Student: What is the target here, and which binder does the work start from? I have the two sequences. The target is a carboxypeptidase regulatory-like domain-containing protein from Eubacteriales, possibly one domain of it.
Target sequence: MAYAVIKGLVRDTSRAPVREAVVILERLVPVYNEDLQEEDFSGVYLGHTLTNRYGEFCFPVSDRTSTYRIKVFDNGHGEGRLQ
Starting binder, a 94-residue minibinder: MKKKKLKGEFAPGKPSEDKPAVAKIYVELDGKEVLSIELYEVETEEELREIFKRFIDESNKEDYERKLEEFLKEAEEKGDEGKLDIRIPIEIYR

Co-folded model of the target and the binder:
Amino acid sequence: MAYAVIKGLVRDTSRAPVREAVVILERLVPVYNEDLQEEDFSGVYLGHTLTNRYGEFCFPVSDRTSTYRIKVFDNGHGEGRLQ
Amino acid sequence: MKKKKLKGEFAPGKPSEDKPAVAKIYVELDGKEVLSIELYEVETEEELREIFKRFIDESNKEDYERKLEEFLKEAEEKGDEGKLDIRIPIEIYR
Repeated sequence: MAYAVIKGLVRDTSRAPVREAVVILERLVPVYNEDLQEEDFSGVYLGHTLTNRYGEFCFPVSDRTSTYRIKVFDNGHGEGRLQ
Repeated sequence: MKKKKLKGEFAPGKPSEDKPAVAKIYVELDGKEVLSIELYEVETEEELREIFKRFIDESNKEDYERKLEEFLKEAEEKGDEGKLDIRIPIEIYR
């Protein structure tokens, strides 16, 4: 069994790490939008983490043929900022 | 808060003939790389745990083992052996 791992690094425009940013992992699943009568996507929450002191994060993922959405929130807690 | 929705695409080398290439996706703001994402294949649970240790610090330490245990249970149920075909749309909120 092989696992897939998503690793990431978040920096500001001065190349400083963005620490303690909230990173959310979702799996996008197709859903039918009855109002628009077309296929759309819904995000299913899989987990979240905070970036470490180097601005890094990781998520293991078990589905090798999926669309995963990454959302990054800079809450302004660390020294680096996405400005 | 500025919302910016960007798409990244996975572009691996051929997995069966090359070593699993790290697919790299990045997002730029004002010409500066503000987010880079790498995708890896990991063969064993031990290797996975070692990777997770590298990302732990005091702010995320207590969640680490619960998330990994949940993932390992899900991975047993999934059993996905296919080609790596993962897409990662990215949204950044400032």

Tutor: The site is mostly strand. One binder strand, residues 34 to 42, pairs backbone to backbone with target residues Tyr3 to Arg11. A second stretch, residues 85 to 93, pairs with target residues Arg64 to Asp74. Between them, two binder helices cover target Tyr3, Cys58, Pro60 and Ser62. Nothing here is measured: the structures are modelled, and each change in binding is read from how a structure prediction model scores the variant's interface. A design becomes the parent for later ones only if its predicted affinity is higher.

Student: Take E41D first. Binder Glu41 sits in the first pairing strand, in a salt bridge with target Arg64. What does a shorter acid do?

Tutor: Predicted affinity is higher, so E41D is carried forward. Asp41 keeps the negative charge and the salt bridge with target Arg64. Nearby, binder Val42 now also touches target Tyr3, and binder Ile51 reaches target Val5. Those small nonpolar gains may explain the improvement.

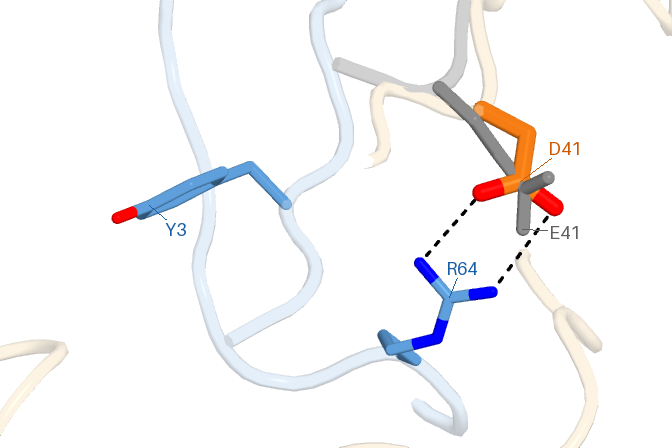
The E41D change, with the old side chain gray, the new one orange, and target residues Tyr3 and Arg64 blue. Dashes in these pictures mark polar contacts in a single prediction; a bond that most other predictions lack is treated as absent in the text.

Student: Next is K32T/I86L/Y93M. Lys32 touches target Thr13, Ile86 lies on target Arg64 and Tyr68, and Tyr93 covers target Lys71 and Phe73.

Tutor: The predicted effect is strongly negative. Thr32 still touches target Thr13 and adds a hydrogen bond to its backbone, but Leu86 has no steady contact. Met93 keeps its backbone pairing and target Phe73 but loses Lys71, perhaps because it lacks tyrosine's broad ring. Backbone bonds from binder Gly82 and Arg87 disappear too. With three changes together, none can be singled out.

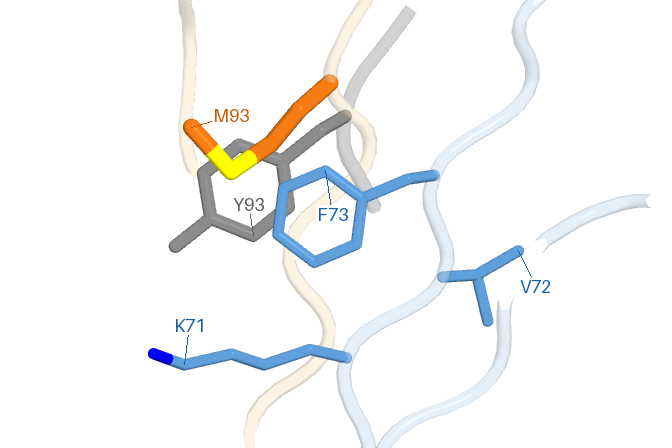
The Y93M change beside target residues Lys71, Val72 and Phe73.

Student: And L39F/L72I/G79P? Leu39 only grazes target Ala4, Val5 and Ile6, Leu72 rests on target Tyr3, and Gly79 is in a loop near target Met1.

Tutor: Much lower predicted affinity, even though Phe39 makes fuller contact with those three residues and adds target Val61. Ile72 hardly meets Tyr3, and Pro79 meets nothing steadily. Binder Gly82 and Arg87 each lose a backbone bond, to target Arg64 and Ser66. Perhaps stiff proline disturbs the loop, but the combination doesn't isolate it.

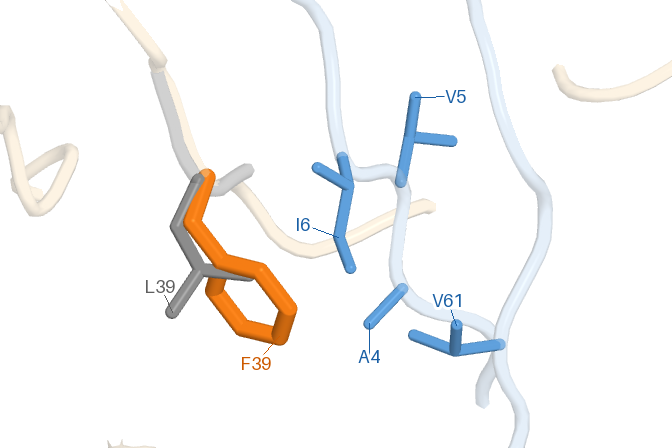
The L39F change beside target residues Ala4, Val5, Ile6 and Val61.

Student: What about four aromatics at once, S36Y/E38W/D80Y/L84Y? Ser36 and Glu38 pair through their backbones with target Leu9 and Lys7, while Asp80 and Leu84 sit in the loop near target Asp63 and Arg64.

Tutor: The predicted effect is negative, and large. The model finds no reliable placement for this binder, so there are no new contacts to compare. Four bulky side chains may simply be too much for the strand and loop to absorb, but which of them matters is unknown.

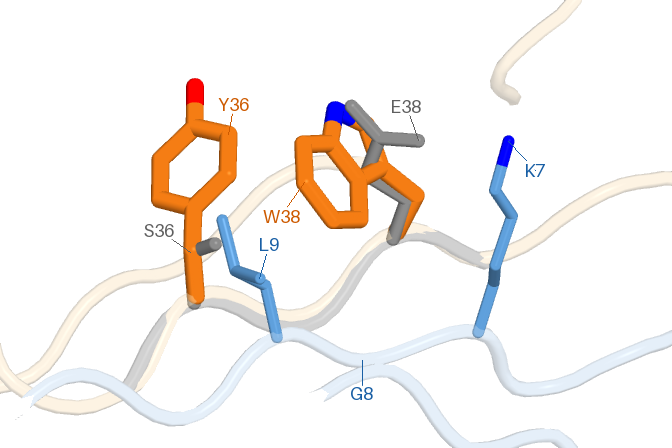
The S36Y and E38W changes beside target residues Lys7, Gly8 and Leu9.

Student: D41K reverses the charge at the residue now facing target Arg64. What happens?

Tutor: Predicted affinity is lower. The salt bridge from position 41 is gone, and Lys41 lies against target Ala2 instead. Binder Asp80 picks up a salt bridge with Arg64, yet that doesn't make up the loss. A positive side chain near a positive arginine is the likely problem, and this change is tested alone.

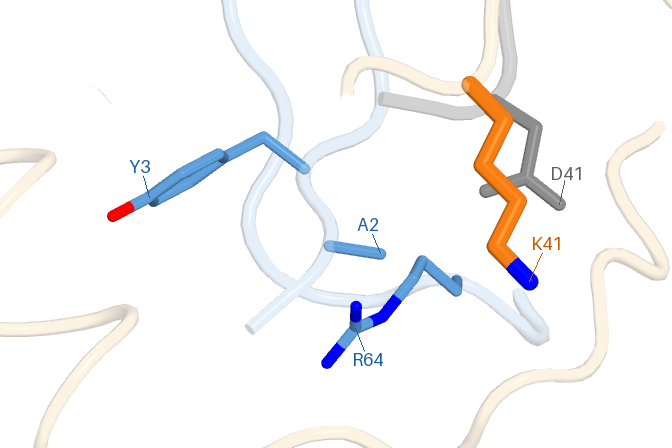
The D41K change beside target residues Ala2, Tyr3 and Arg64.

Student: Then A75L, a larger side chain on the second helix, where Ala75 rests on target Tyr3?

Tutor: Lower again in predicted affinity. Leu75 keeps Tyr3 and adds target Ser62, and binder Glu74 gains a hydrogen bond to Ser62. But binder Ile51 lets go of target Val5. The extra bulk may push the helices slightly out of place, so more contact at one position doesn't guarantee a better interface.

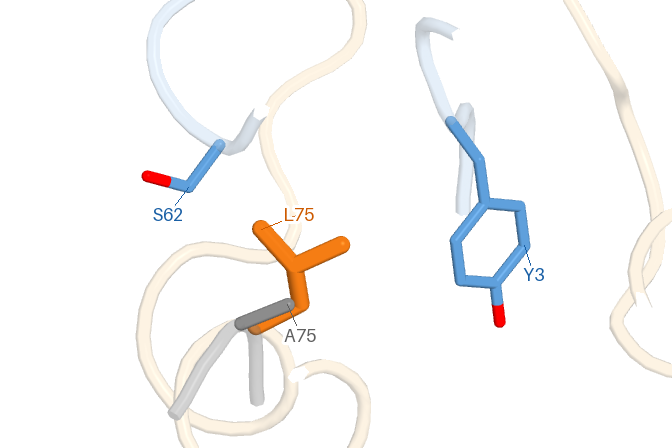
The A75L change beside target residues Tyr3 and Ser62.

Student: V42F also adds bulk, at the end of the pairing strand. Val42 bonds to target Tyr3 through its backbone and touches Tyr3 and Val5.

Tutor: The predicted effect is close to neutral, and the parent stays. Phe42 keeps the backbone bonds and Val5 but not the side-chain contact with Tyr3. Glu74 gains a bond to target Ser62, while Ile51 loses Val5. These gains and losses may roughly cancel.

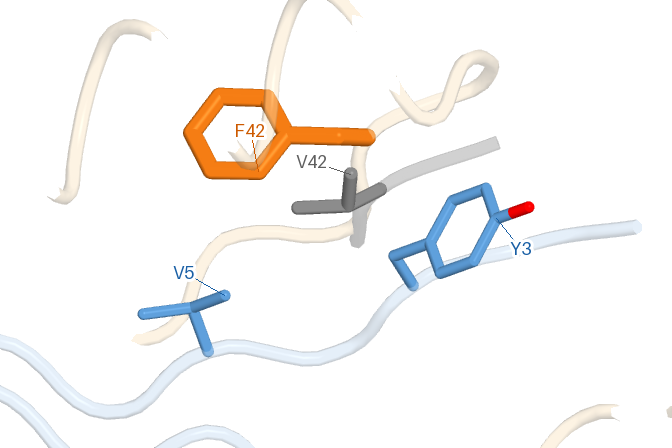
The V42F change beside target residues Tyr3 and Val5.

Student: Now polar swaps: L29S/L35N/A75Q/I86Q. Leu29 grazes target Thr13, Leu35 covers target Phe57, Ala75 touches Tyr3, and Ile86 lies on Arg64 and Tyr68.

Tutor: Predicted affinity falls a long way, and the binder shifts on the target. Asn35 trades its Phe57 contact for backbone bonding with target Leu9, Gln86 barely meets Arg64, and Ser29 offers little. Gln75 still touches Tyr3. Polar groups replacing greasy ones probably weaken the packing, though the four aren't separated.

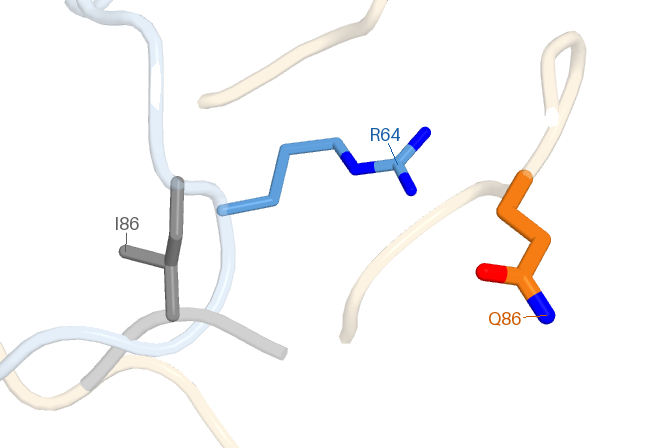
The I86Q change beside target residue Arg64, with the old binder laid onto the new pose.

Student: K67M/I90M/E91A/R94E? Lys67 hydrogen-bonds to the backbone of target His48, Ile90 grazes target Ile70, Glu91 has a salt bridge with target Arg69, and Arg94 is near target Asp74.

Tutor: This one has a negative predicted effect. Met67 finds new contacts with target Gly47, Phe59 and Pro60, but Ala91 loses everything steady: the salt bridge, the contacts with Arg69 and Lys71, and the backbone pairing with Ile70 and Val72. Met90 has no steady contact, and Glu94 still only grazes Asp74. Losing the charge at 91 is a plausible cause, not an isolated one.

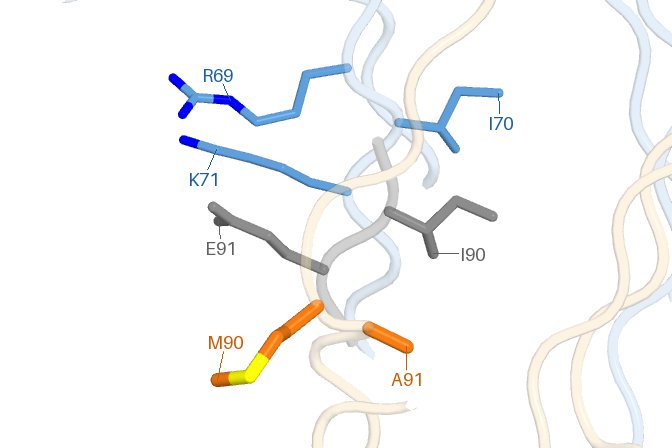
The I90M and E91A changes beside target residues Arg69, Ile70 and Lys71.

Student: Next, S36T/E81K/L84E/R87K. Glu81 brushes target Met1, Ala2 and Arg64, Leu84 lies on Arg64, and Arg87 pairs with target Ser66 and Tyr68 while covering Thr67.

Tutor: Far lower predicted affinity. Thr36 keeps its backbone bonds with target Leu9, but Lys87 loses Thr67 and the pairing with Ser66. Lys81 merely grazes target Thr65. Glu84 has no steady contact, despite a charge opposite to Arg64's, so charge alone doesn't seem to replace leucine's nonpolar surface there. The blame can't be divided among the four.

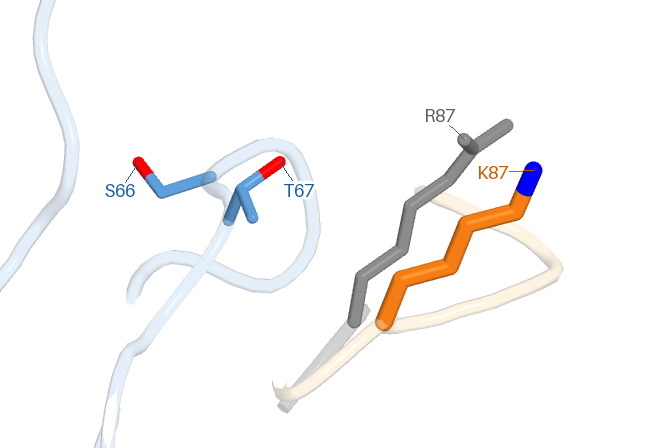
The R87K change beside target residues Ser66 and Thr67.

Student: M1H/V34I/V42F/D57S brings Phe42 back in company. Met1 touches target Phe73, Val34 pairs with target Arg11, and Asp57 has no steady contact.

Tutor: The predicted effect is positive, and all four changes enter the parent. Ile34 and Phe42 keep their backbone bonds, His1 loses Phe73, and Ser57 still touches nothing steadily. Binder Lys78 now lies on target Ser62, Glu74 bonds to it, and Ile51 moves from target Val5 to Lys7. V42F alone was about neutral, so the gain probably needs the other changes, but the contacts don't say which.

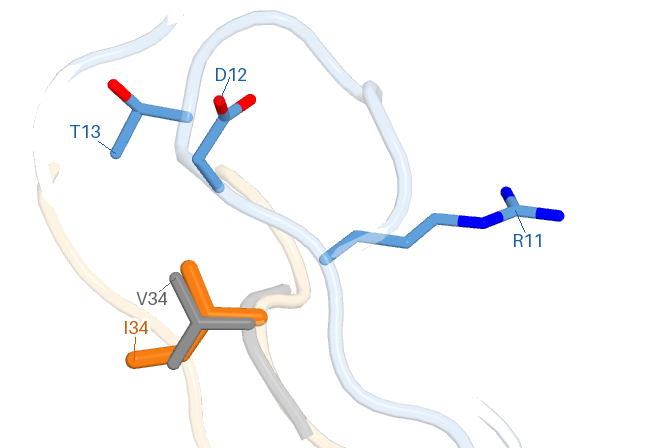
The V34I change beside target residues Arg11, Asp12 and Thr13.

Student: From that parent, R54Q/K78V/Y93D. Arg54 has a salt bridge with target Glu56, Lys78 bonds to target Ser62, and Tyr93 is on the far strand.

Tutor: Predicted affinity is lower. Gln54 swaps the salt bridge for a hydrogen bond to target Lys7, and Val78, which can't hydrogen-bond through its side chain, loses Ser62. Asp93 keeps Phe73 but gives up Lys71 and the backbone pairing with target Asp74. Each loss could contribute.

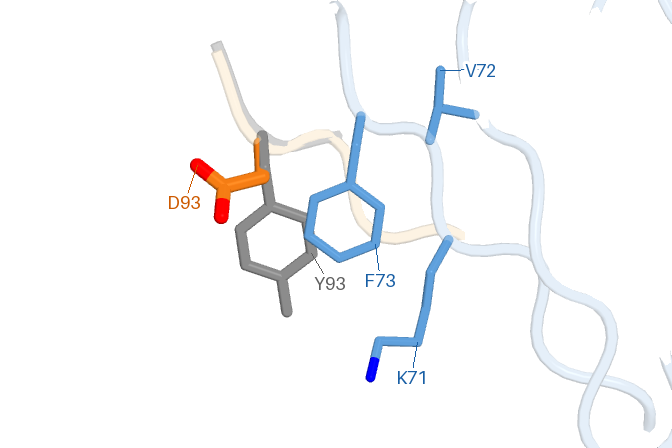
The Y93D change beside target residues Lys71, Val72 and Phe73.

Student: I51L/K83P/D85R? Ile51 touches target Lys7, Lys83 grazes Arg64 and Thr65, and Asp85 pairs with target Arg64 and Ser66.

Tutor: Higher predicted affinity, so these three join the parent. Leu51 touches both target Val5 and Lys7, a modest nonpolar gain. Pro83 still only grazes its neighbors, and Arg85 keeps the same pairing and its contact with Thr65. Binder Glu81 also reaches target Ala2. The contacts don't show why reversing the charge at 85 is acceptable, or how the credit divides.

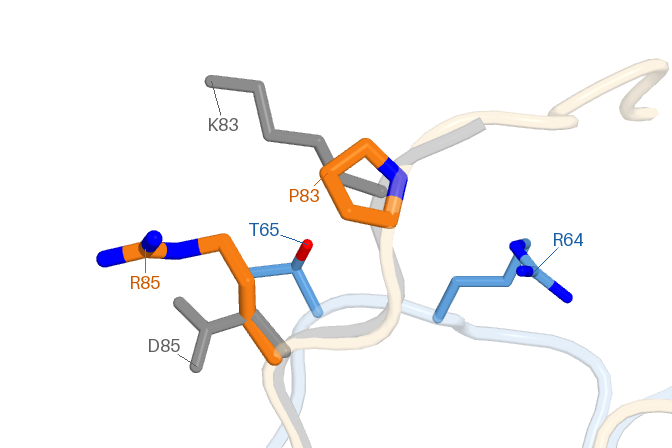
The K83P and D85R changes beside target residues Arg64 and Thr65.

Student: I90V trims a residue that only grazes target Ile70. Does that matter?

Tutor: Hardly: predicted affinity is about unchanged, and the parent stays. Val90 grazes Ile70 just as before, and Glu81 loses its contact with target Ala2. The two side chains are similar in size and both nonpolar, which fits the result.

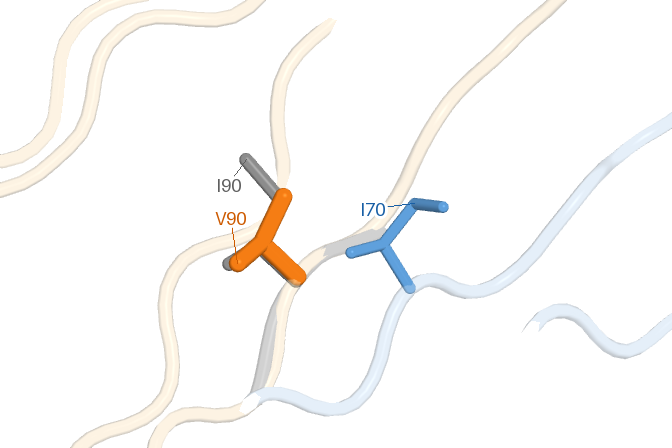
The I90V change beside target residue Ile70.

Student: I34E/D41W/R54Y changes the pairing strand at Ile34, the salt bridge to target Arg64 at Asp41, and the one to target Glu56 at Arg54.

Tutor: A large negative predicted effect. The model no longer places the binder reliably, so the new side chains can't be read. Two residues that formed salt bridges have lost their charge, which may contribute, but the three changes aren't separated.

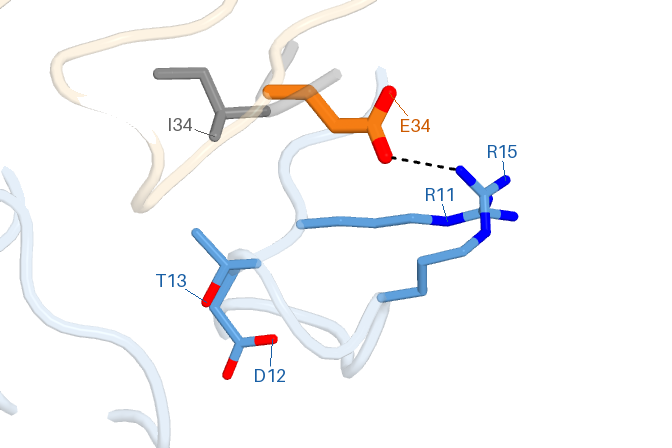
The I34E change beside target residues Arg11, Asp12, Thr13 and Arg15.

Student: And E33Y alone? Glu33 only grazes target Arg11.

Tutor: Predicted affinity is lower, although Tyr33 gains contacts with target Val18 and Asp74, including a hydrogen bond to Asp74. Elsewhere, binder Ile37 loses target Ile70, Lys32 exchanges its side-chain contact with Thr13 for backbone bonding, and Glu81 loses its bond to the backbone of Met1. The large ring may cost more across the interface than it earns locally.

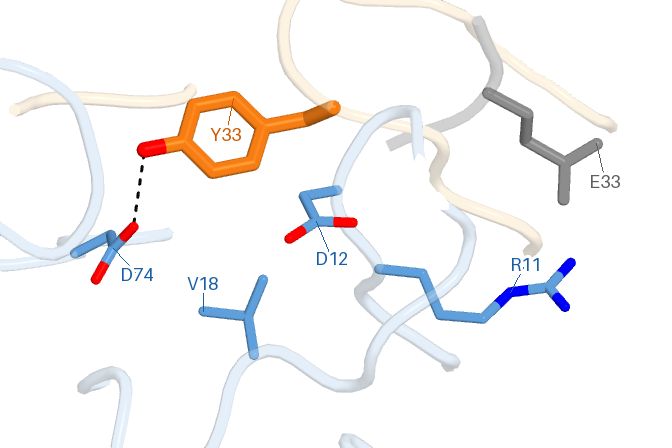
The E33Y change beside target residues Arg11, Asp12, Val18 and Asp74, with the old binder laid onto the new pose.

Student: R85K keeps a positive charge at 85. Is arginine special there?

Tutor: Apparently not: the predicted effect is roughly nil, and Arg85 stays. Lys85 has the same backbone pairing with target Arg64 and Ser66 and the same contact with Thr65. Two long, positive side chains seem interchangeable here.

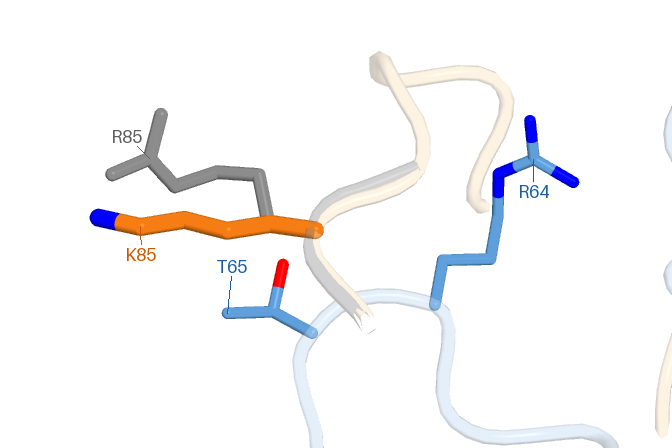
The R85K change beside target residues Arg64 and Thr65.

Student: I34A/F52L/F55H/Y93F trims several nonpolar or aromatic residues. Phe52 covers target Cys58 and Pro60, and Phe55 covers Glu56, Phe57 and Cys58.

Tutor: Predicted affinity is far lower. Leu52 loses Pro60, and His55 gains Lys7 but loses Phe57. Ala34 and Phe93 keep the contacts their predecessors had. Binder Arg54 also loses its salt bridge with target Glu56. Less nonpolar surface on the helix is a reasonable suspect, but not an isolated one.

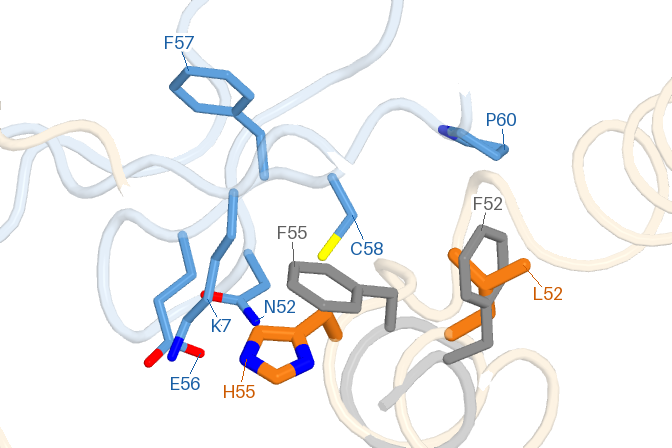
The F52L and F55H changes beside target residues Lys7, Asn52, Glu56, Phe57, Cys58 and Pro60.

Student: I37V/E38V/E91K? Ile37 touches target Ile70, Glu38 pairs with target Lys7, and Glu91 has its salt bridge with target Arg69.

Tutor: The predicted effect is negative. Val37 only grazes the target, while Val38 keeps its backbone bonds. Lys91 keeps its pairing with target Ile70 and Val72 but now sets a positive charge near Arg69, and loses Lys71. That like charge probably hurts, though three changes share the result.

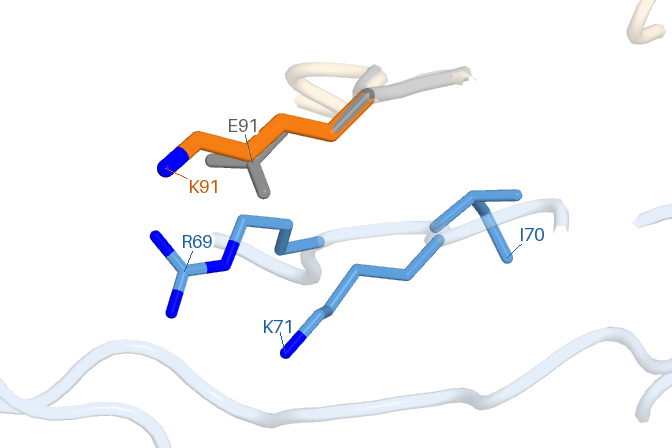
The E91K change beside target residues Arg69, Ile70 and Lys71.

Student: Which design is best overall?

Tutor: The one made by I51L/K83P/D85R, which also carries E41D and M1H/V34I/V42F/D57S. Its predicted affinity is far higher than the starting binder's. Whether it really binds is unknown.
Best design: HKKKKLKGEFAPGKPSEDKPAVAKIYVELDGKEILSIELYDFETEEELRELFKRFISESNKEDYERKLEEFLKEAEEKGDEGPLRIRIPIEIYR

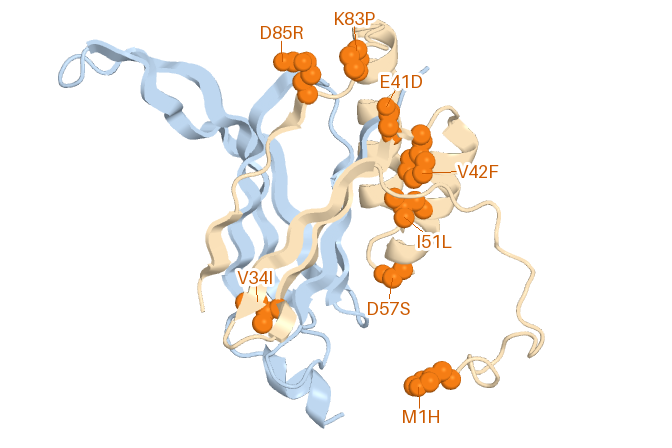
The whole complex, target pale blue and binder pale orange, with side chains that differ from the starting binder as orange spheres.

Student: So what does this target want from a binder?

Tutor: The predictions favor two paired strands, binder 34 to 42 along target Tyr3 to Arg11 and binder 85 to 93 along Arg64 to Asp74, with nonpolar helix residues between them.

The clearest lessons come from changes tested alone. Position 41 favors a negative side chain, aspartate over glutamate, facing target Arg64; lysine is worse. Position 75 favors small alanine over leucine against Tyr3, and position 33 favors glutamate over tyrosine. There is freedom at 42 (valine or phenylalanine, in the background tested), 85 (arginine or lysine) and 90 (isoleucine or valine).

Other lessons are tentative, because the changes came in groups. The predictions favor keeping Phe52 and Phe55 on target Cys58 and its neighbors, Leu84 and Ile86 near Arg64, Glu91 opposite Arg69, and Tyr93 over Lys71 and Phe73. Every group that altered one of these did worse. What to avoid is positive charge facing Arg64 from position 41 and, less certainly, facing Arg69 from 91, along with polar swaps in the nonpolar patches and several bulky aromatics added together. A new contact is not enough by itself: A75L and E33Y both gain some, and both have lower predicted affinity.